# Side-chain swaps in a nanobody directed at THEM4

The target is acyl-coenzyme A thioesterase THEM4: MTDHTLSLQALAAPEGTCYGCGCSHPSGLHLQSHWDADGVHLVCRHSPDSTFIGWPGLVYGGLLAMLVDCHSNWTAMAYHYRNEGREPGSLPRIDCVTGTLNLTYLKPTPMGVELLLKARVEGEVGRKSRVICEVWAEDVLTVTADSVFVRVDTEKLKLKAHGQA

The starting nanobody, numbered sequentially along its chain: QVQLVESGGGLVQAGGSLRLSCAASGRTIEHYAMGWFRQAPGKERESVAAISHNSKSTHYADSVKGRFTISRDNSKNTVYLQMNSLKPEDTAVYYCAAAPGYVRLRPEYYLYWGQGTQVTVSS

The two are predicted to dock like this:
């Protein structure tokens, strides 16, 4: 679907520089996450270019982890915005960081097809949120993930990093 | 899929009141932001009111603030629009619509639409 609806990344962090999902990264993947029609999952579609080959004909497993990490993090943040009744990008900013990223590679992911990532928060949306993510190559589930994302105060993180350097 | 059916429209005198209902089926609306839109002949469809999935946030067009109230009852899978102090310029077809995620005002973000109910306000 070539929907012109803005992604969560574009709405909430148009200045973002993440290699995976930053809208403003000069050469990154620019991953885009959207609420699915079911109101439960967020979805991200991505077609890896040939530079991300792993074993012959297969997508590099590290790329799959990058896709899952970015999309799952934005799933957690999207749930936070929704639960607070706020548009993505409204103040105060909601930011999460990866606490754990736990993938299970079920089947090889073939190169040359568009991948569909589907993610949802399992259970409570809080300081730590558990995100279940699936990677589909066409109709084949190839990766599952069960990860934890931690809501943080970005201004505190910036102050700590600068103060300790 | 979500099916939406509006009811409660009709002819009313200026100054009067109507309550519109939007019954949903197919899926529960508990995960959806809900909106009321209206369209008068020759005009673009415009947002009237919107309510978040958990009712913590509501939005109203300036032209209806203080007169209209959106509400929802997720246990009945229904959304309401209470319209008070009606004016002839409120005459339009009113549509109920649903969107996943957070509340949105622009109609292109809404995935599911009712067929509409006519409201006519005479002076």
């Amino acid at each position: 679907m070539t929907d012109h609806t803005l992604s969560l990344q574009a709405l909430a962090a148009p200045e973002g520089t993440c290699y995976g999902c930053g809208c403003s990264h000069p050469s990154g993947l620019h991953l885009q996450s959207h609420w699915d029609a079911d109101g439960v999952h967020l979805v991200c579609r991505h077609s890896p270019d040939s530079t991300f080959i792993g074993w012959p004909g297969l997508v590099y497993g590290g790329l799959l982890a990058m896709l899952v990490d970015c999309h799952s993090n934005w799933t957690a943040m999207a749930y936070h915005y929704r639960n607070e009744g706020r548009e993505p990008g409204s103040l105060p900013r909601i930011d999460c960081v990866t606490g754990t990223l736990n993938l299970t590679y079920l089947k090889p992911t073939p190169m040359g097809v568009e991948l569909l990532l589907k993610a949802r928060v399992e259970g409570e949306v809080g300081r730590k949120s558990r995100v279940i993510c699936e990677v589909w190559a066409e109709d084949v589930l190839t990766v599952t993930a069960d990860s934890v994302f931690v809501r943080v105060d970005t201004e505190k993180l910036k102050l700590k990093a600068h103060g300790q350097a | 899929q979500v099916q939406l059916v509006e009811s409660g429209g009709g002819l009313v005198q200026a100054g009067g009141s109507l309550r519109l209902s939007c019954a949903a089926s197919g899926r529960t609306i508990e995960h959806y932001a809900m909106g009321w839109f209206r369209q008068a002949p020759g005009k673009e469809r415009e947002s009237v009111a919107a309510i978040s999935h958990n009712s913590k946030s509501t939005h109203y067009a300036d032209s209806v603030k203080g007169r209209f109230t959106i509400s929802r009852d997720n246990s009945k899978n229904t959304v309401y629009l209470q319209m008070n102090s009606l004016k002839p310029e409120d005459t339009a077809v009113y549509y109920c619509a649903a969107a996943p995620g957070y509340v949105r005002l622009r109609p292109e973000y809404y995935l599911y639409w009712g067929q509409g109910t006519q409201v006519t306000v005479s002076s």

All structures and binding outcomes here are computed predictions, not experimental measurements.

## 1. R104→L

Binder R104, in CDR3, has no stable contact with the target. Predicted affinity following R104→L turns out higher, and this variant becomes the working design. The leucine only grazes target E87, but binder Y109 gains a hydrogen bond to the target's L6 backbone and rests against its L11, while binder Y102 leaves E87. The benefit may therefore be indirect, with a shorter, neutral side chain letting the loop settle differently.

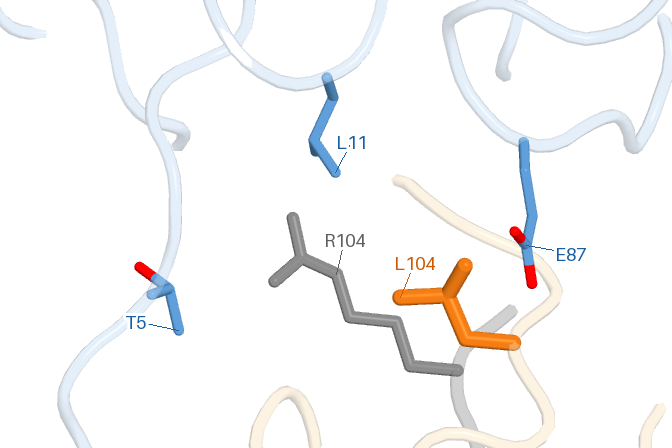
R104→L beside target T5, L11 and E87, with the old side chain gray, the new one orange and target residues blue. Here and below, any dashes link polar atoms that lie close in one sampled model; the discussion ignores those that don't recur across predictions.

## 2. Y32→W

In CDR1, binder Y32 hydrogen-bonds to the backbone of target A37. With Y32→W, the binder is predicted to bind far less tightly, and the swap is dropped. No reliable complex emerges, though the larger indole plausibly crowds this target loop.

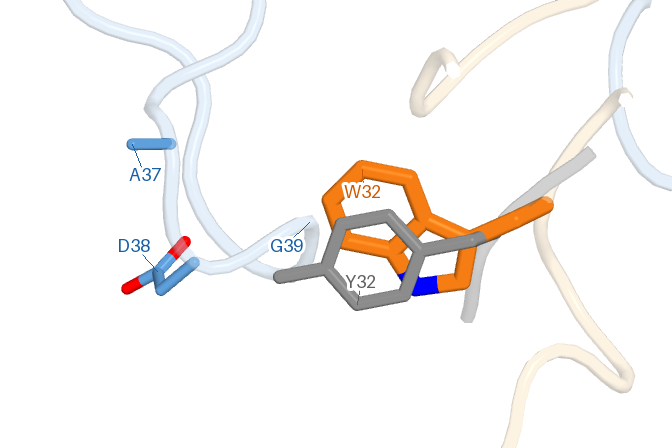
Y32→W beside target A37, D38 and G39.

## 3. S55→G

Binder S55, in CDR2, makes no lasting target contact. S55→G appears inconsequential for predicted binding, so serine stays. Glycine makes no lasting contact either, which probably explains the indifference.

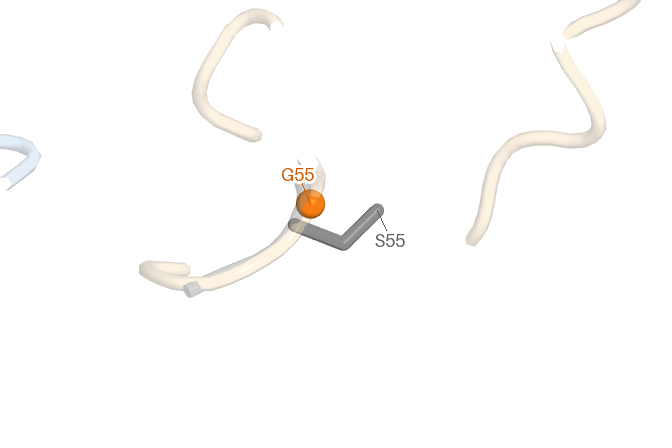
S55→G, with no target residue near enough to draw.

## 4. G101→E/Y102→K/Y110→L

In the binder's CDR3, G101 brushes target W35 and R82, Y102 lies against target W35 and P88, and Y110 has no consistent partner. The computed verdict on this variant is strongly detrimental, and it is discarded. The binder cannot be placed with confidence. Trading an aromatic contact for charged side chains may be costly, but no single swap can be blamed.

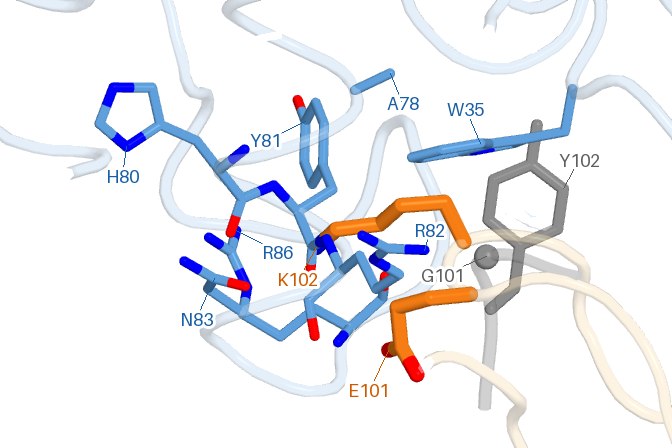
Y102→K and G101→E overlaid on the earlier design's pose, with target W35, A78, H80, Y81, R82, N83 and R86.

## 5. G101→F/V103→F

Binder G101 lightly contacts target W35 and R82, and binder V103 just reaches target E87. The prediction for G101→F/V103→F: a much worse binder, which is not kept. Its binding geometry is uncertain; perhaps this stretch of CDR3 lacks room for two more rings.

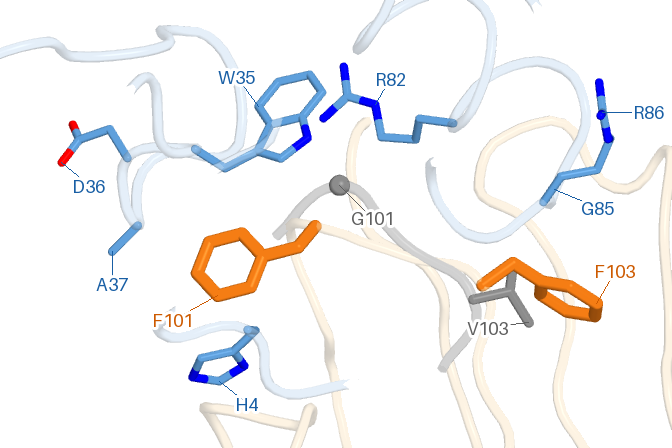
G101→F/V103→F with target H4, W35, D36, A37, R82, G85 and R86.

## 6. N54→Q/L104→T/L111→F

Binder N54 in CDR2 hydrogen-bonds to the target's N83 backbone, while in CDR3, L104 grazes target E87 and L111 rests on target A37. The modeled complex suggests that these swaps leave binding about level with the working design, which stands. Glutamine loses the hydrogen bond, whereas threonine and phenylalanine preserve their predecessors' contacts. New bonds from binder Y32 and Y112 to the target backbone at D38 and A37 may offset that loss and reduced packing at target V40 and G85.

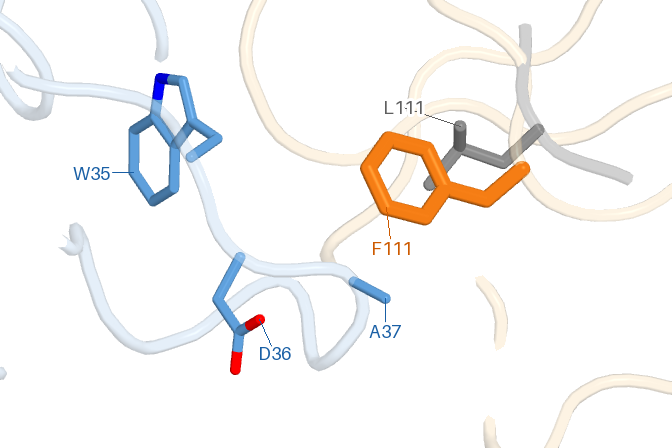
L111→F beside target W35, D36 and A37.

## 7. Y32→R

Arginine replaces the CDR1 tyrosine that bonds to the target's A37 backbone. Predicted affinity following Y32→R turns out far lower, so tyrosine remains. There is no dependable pose to inspect, but arginine, like tryptophan, may be too large to fit comfortably, even with the acidic target D38 nearby.

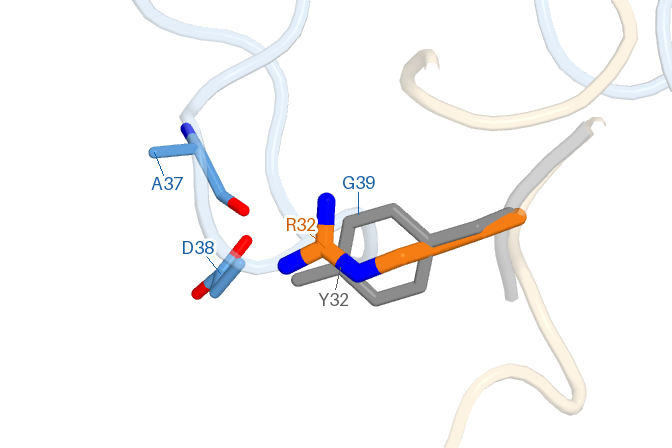
Y32→R overlaid on the earlier design's pose, with target A37, D38 and G39.

## 8. S57→A

Binder S57, in CDR2, sits against target G85 and hydrogen-bonds to its backbone. With S57→A, the binder is expected to bind about as tightly, and the working design is unchanged. Alanine keeps the packing without the bond, suggesting that the hydroxyl adds little.

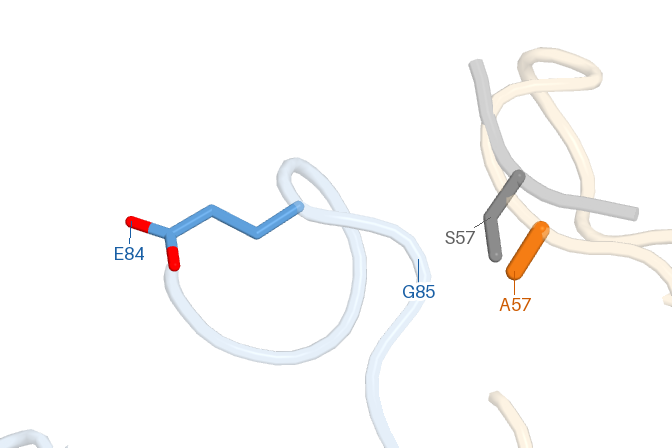
S57→A beside target E84 and G85.

## 9. Y109→F

Binder Y109, in CDR3, lies against target T5 and L11 and hydrogen-bonds to the target's L6 backbone. Y109→F appears detrimental to predicted binding and is rejected. Phenylalanine retains only the L11 contact, so the hydroxyl probably helps hold the ring against the target's N-terminal segment.

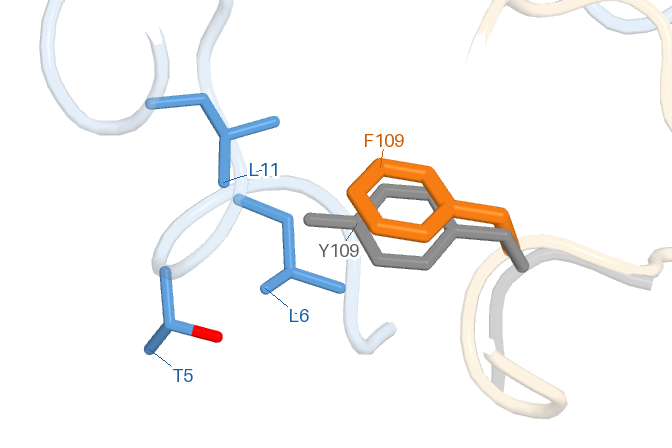
Y109→F beside target T5, L6 and L11.

## 10. E30→S/S57→A/A99→R

Binder E30 in CDR1 and A99 in CDR3 have no steady partners, while S57 touches and hydrogen-bonds to target G85. The computed verdict is strongly beneficial, and all three swaps enter the working design.

Binder A57 still meets G85, and neither S30 nor R99 engages the target consistently. Elsewhere, binder Y32 gains a bond to the target's D38 backbone and contact with its G39, and binder Y102 bonds to target H4. Binder Y109 gives up target T5, L6 and L11. Since S57→A alone is neutral, the gain probably involves one or both other swaps, perhaps through loop shape or a more positive charge near this acidic site.

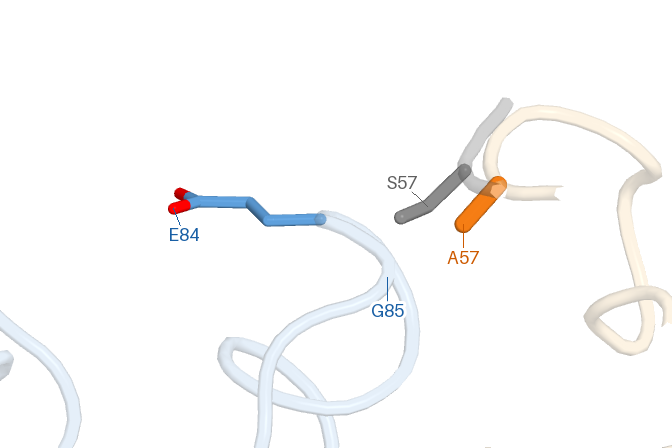
S57→A with target E84 and G85.

## 11. H31→N/Y32→R/P100→H

Binder H31 rests on target G39 and V40 and bonds through its backbone to target R82. Binder Y32 engages target A37 through G39, and P100 in CDR3 sits against target W35 and D36. The prediction: a much worse binder, which is set aside. No trustworthy pose results. Y32→R, already damaging alone, may suffice to explain this, leaving the other swaps' effects unresolved.

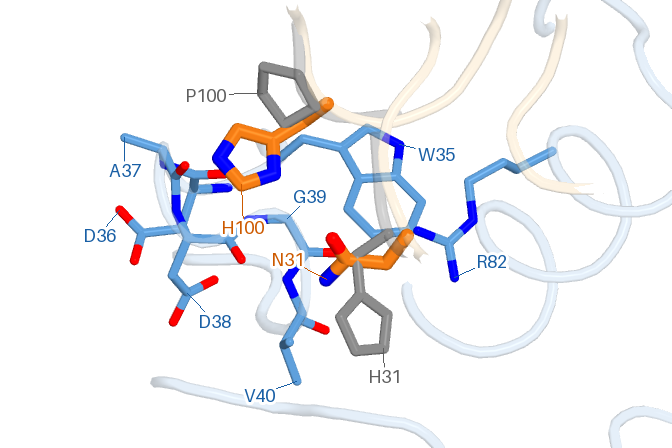
P100→H and H31→N overlaid on the earlier design's pose, with target W35, D36, A37, D38, G39, V40 and R82.

## 12. A57→N/L104→R

Binder A57 contacts target G85, and binder L104 now lies against target H4 and E87. The modeled complex suggests that this pair greatly loosens binding, so neither swap is kept. Asparagine still meets G85 and arginine forms a salt bridge with E87, but binder Y102 loses its hold on target H4 and W35. That loss seems to outweigh the new charge pair.

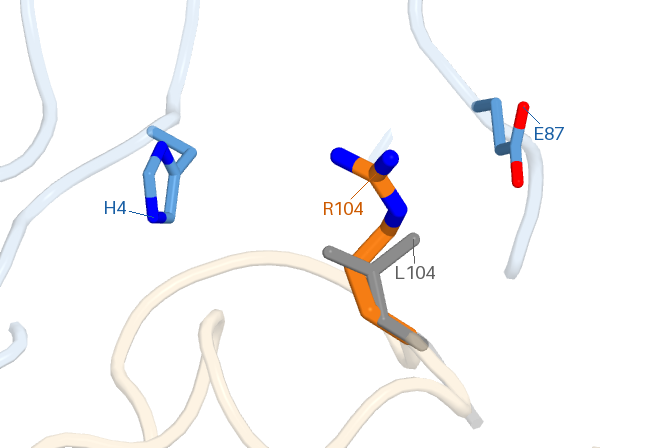
L104→R beside target H4 and E87.

## 13. Y112→K

Binder Y112, at the end of CDR3, hydrogen-bonds to the target's A37 backbone. Predicted affinity following Y112→K turns out far lower, and tyrosine stays. Lysine finds no stable partner, binder R27 loses its own bond to A37, and binder Y32 and L104 leave target G39 and E87, respectively. Binder Y109 regains target T5, but the wider losses suggest that the rigid Y112 ring steadies several contacts.

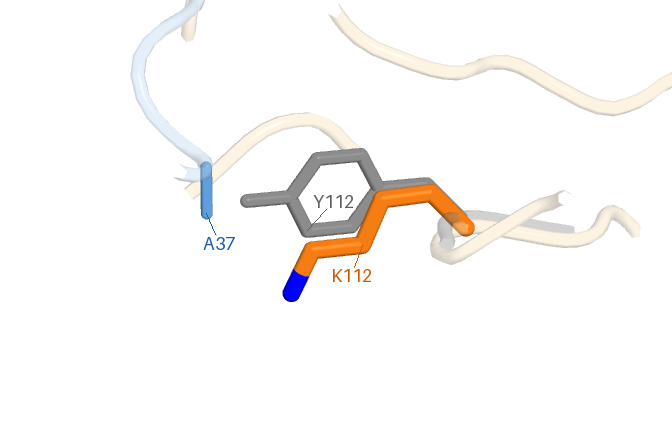
Y112→K beside target A37.

## 14. R27→N/Y32→L

In CDR1, R27 and Y32 both bond to the target's A37 backbone and touch its D38; Y32 also bonds to the D38 backbone and touches target G39. With R27→N/Y32→L, the binder is predicted to bind more tightly, and this becomes the working design.

Asparagine makes no lasting contact, leucine only skims target A37 through G39, and binder P100 gains contact with A37. These contacts do not readily explain the gain, and neither swap is isolated. Still, the tyrosine's hydrogen bonds look dispensable here, consistent with size being the difficulty for tryptophan and arginine.

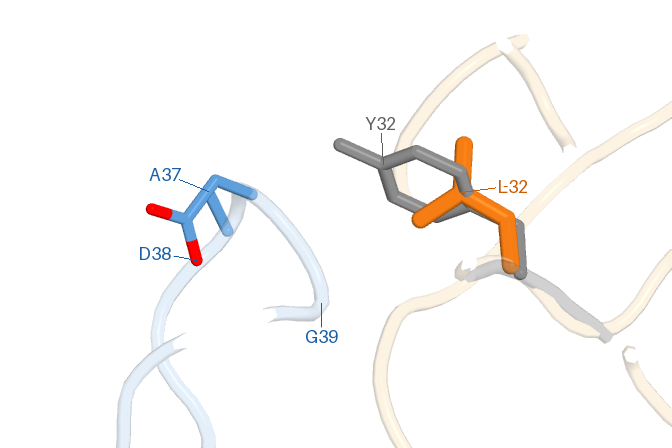
Y32→L beside target A37, D38 and G39.

## 15. L104→R

Binder L104 rests against target H4 and E87. L104→R alone appears strongly detrimental to predicted binding, so leucine stays. Arginine merely brushes target D3 and E87, and binder Y102 again loses target H4 and W35. The long, charged side chain probably disturbs the seating of that tyrosine, which could also account for variant 12.

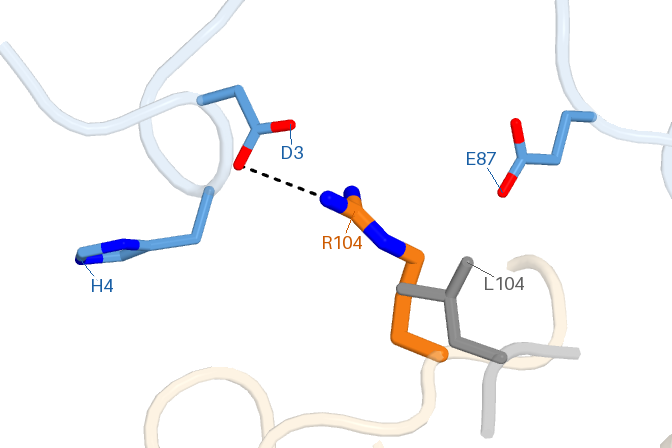
L104→R beside target D3, H4 and E87.

## What the target asks of a binder

Variant 14 is the best design, predicted to bind far better than the start and with a confidently modeled interface. It carries R27→N/E30→S/Y32→L/S57→A/A99→R/R104→L: QVQLVESGGGLVQAGGSLRLSCAASGNTISHLAMGWFRQAPGKERESVAAISHNSKATHYADSVKGRFTISRDNSKNTVYLQMNSLKPEDTAVYYCAARPGYVLLRPEYYLYWGQGTQVTVSS

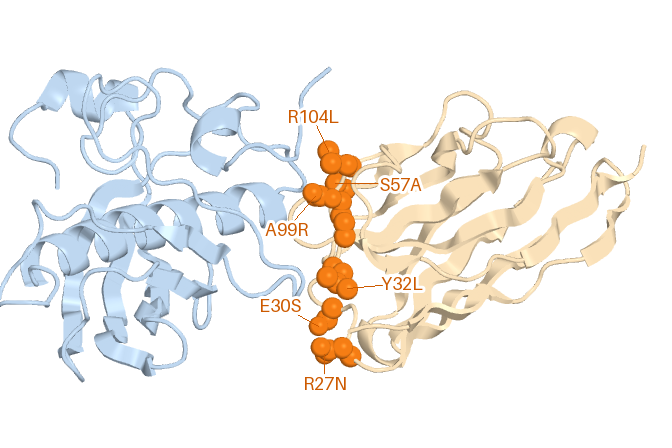
The final complex, with the target pale blue, the binder pale orange and side chains that differ from the start as orange spheres.

The predictions favor an interface carried mainly by the binder's CDR3. Y102 bonds to target H4 and lies against target W35, E87 and P88, with the neutral L104 alongside. Tyrosines are also favored at 109 and 112, where they bond to the target backbone at H4 and A37. Binder P100 and L111 cover target A37, and binder R106 reaches target M1 and T2. Outside CDR3, binder H31, H53 and N54 engage target R82 and N83, although their individual importance is untested.

The predictions also favor keeping binder S30 with R99, and N27 with L32, despite their scant direct contact. Serine or alanine serves at 57, and serine or glycine at 55. They disfavor tryptophan or arginine at 32, arginine at 104, phenylalanine at 109, lysine at 112, and the bulky or charged combinations tried across 101 to 103. Even beside the target's acidic residues, modeled binding is better served at 32 and 104 by a compact, neutral side chain than by arginine.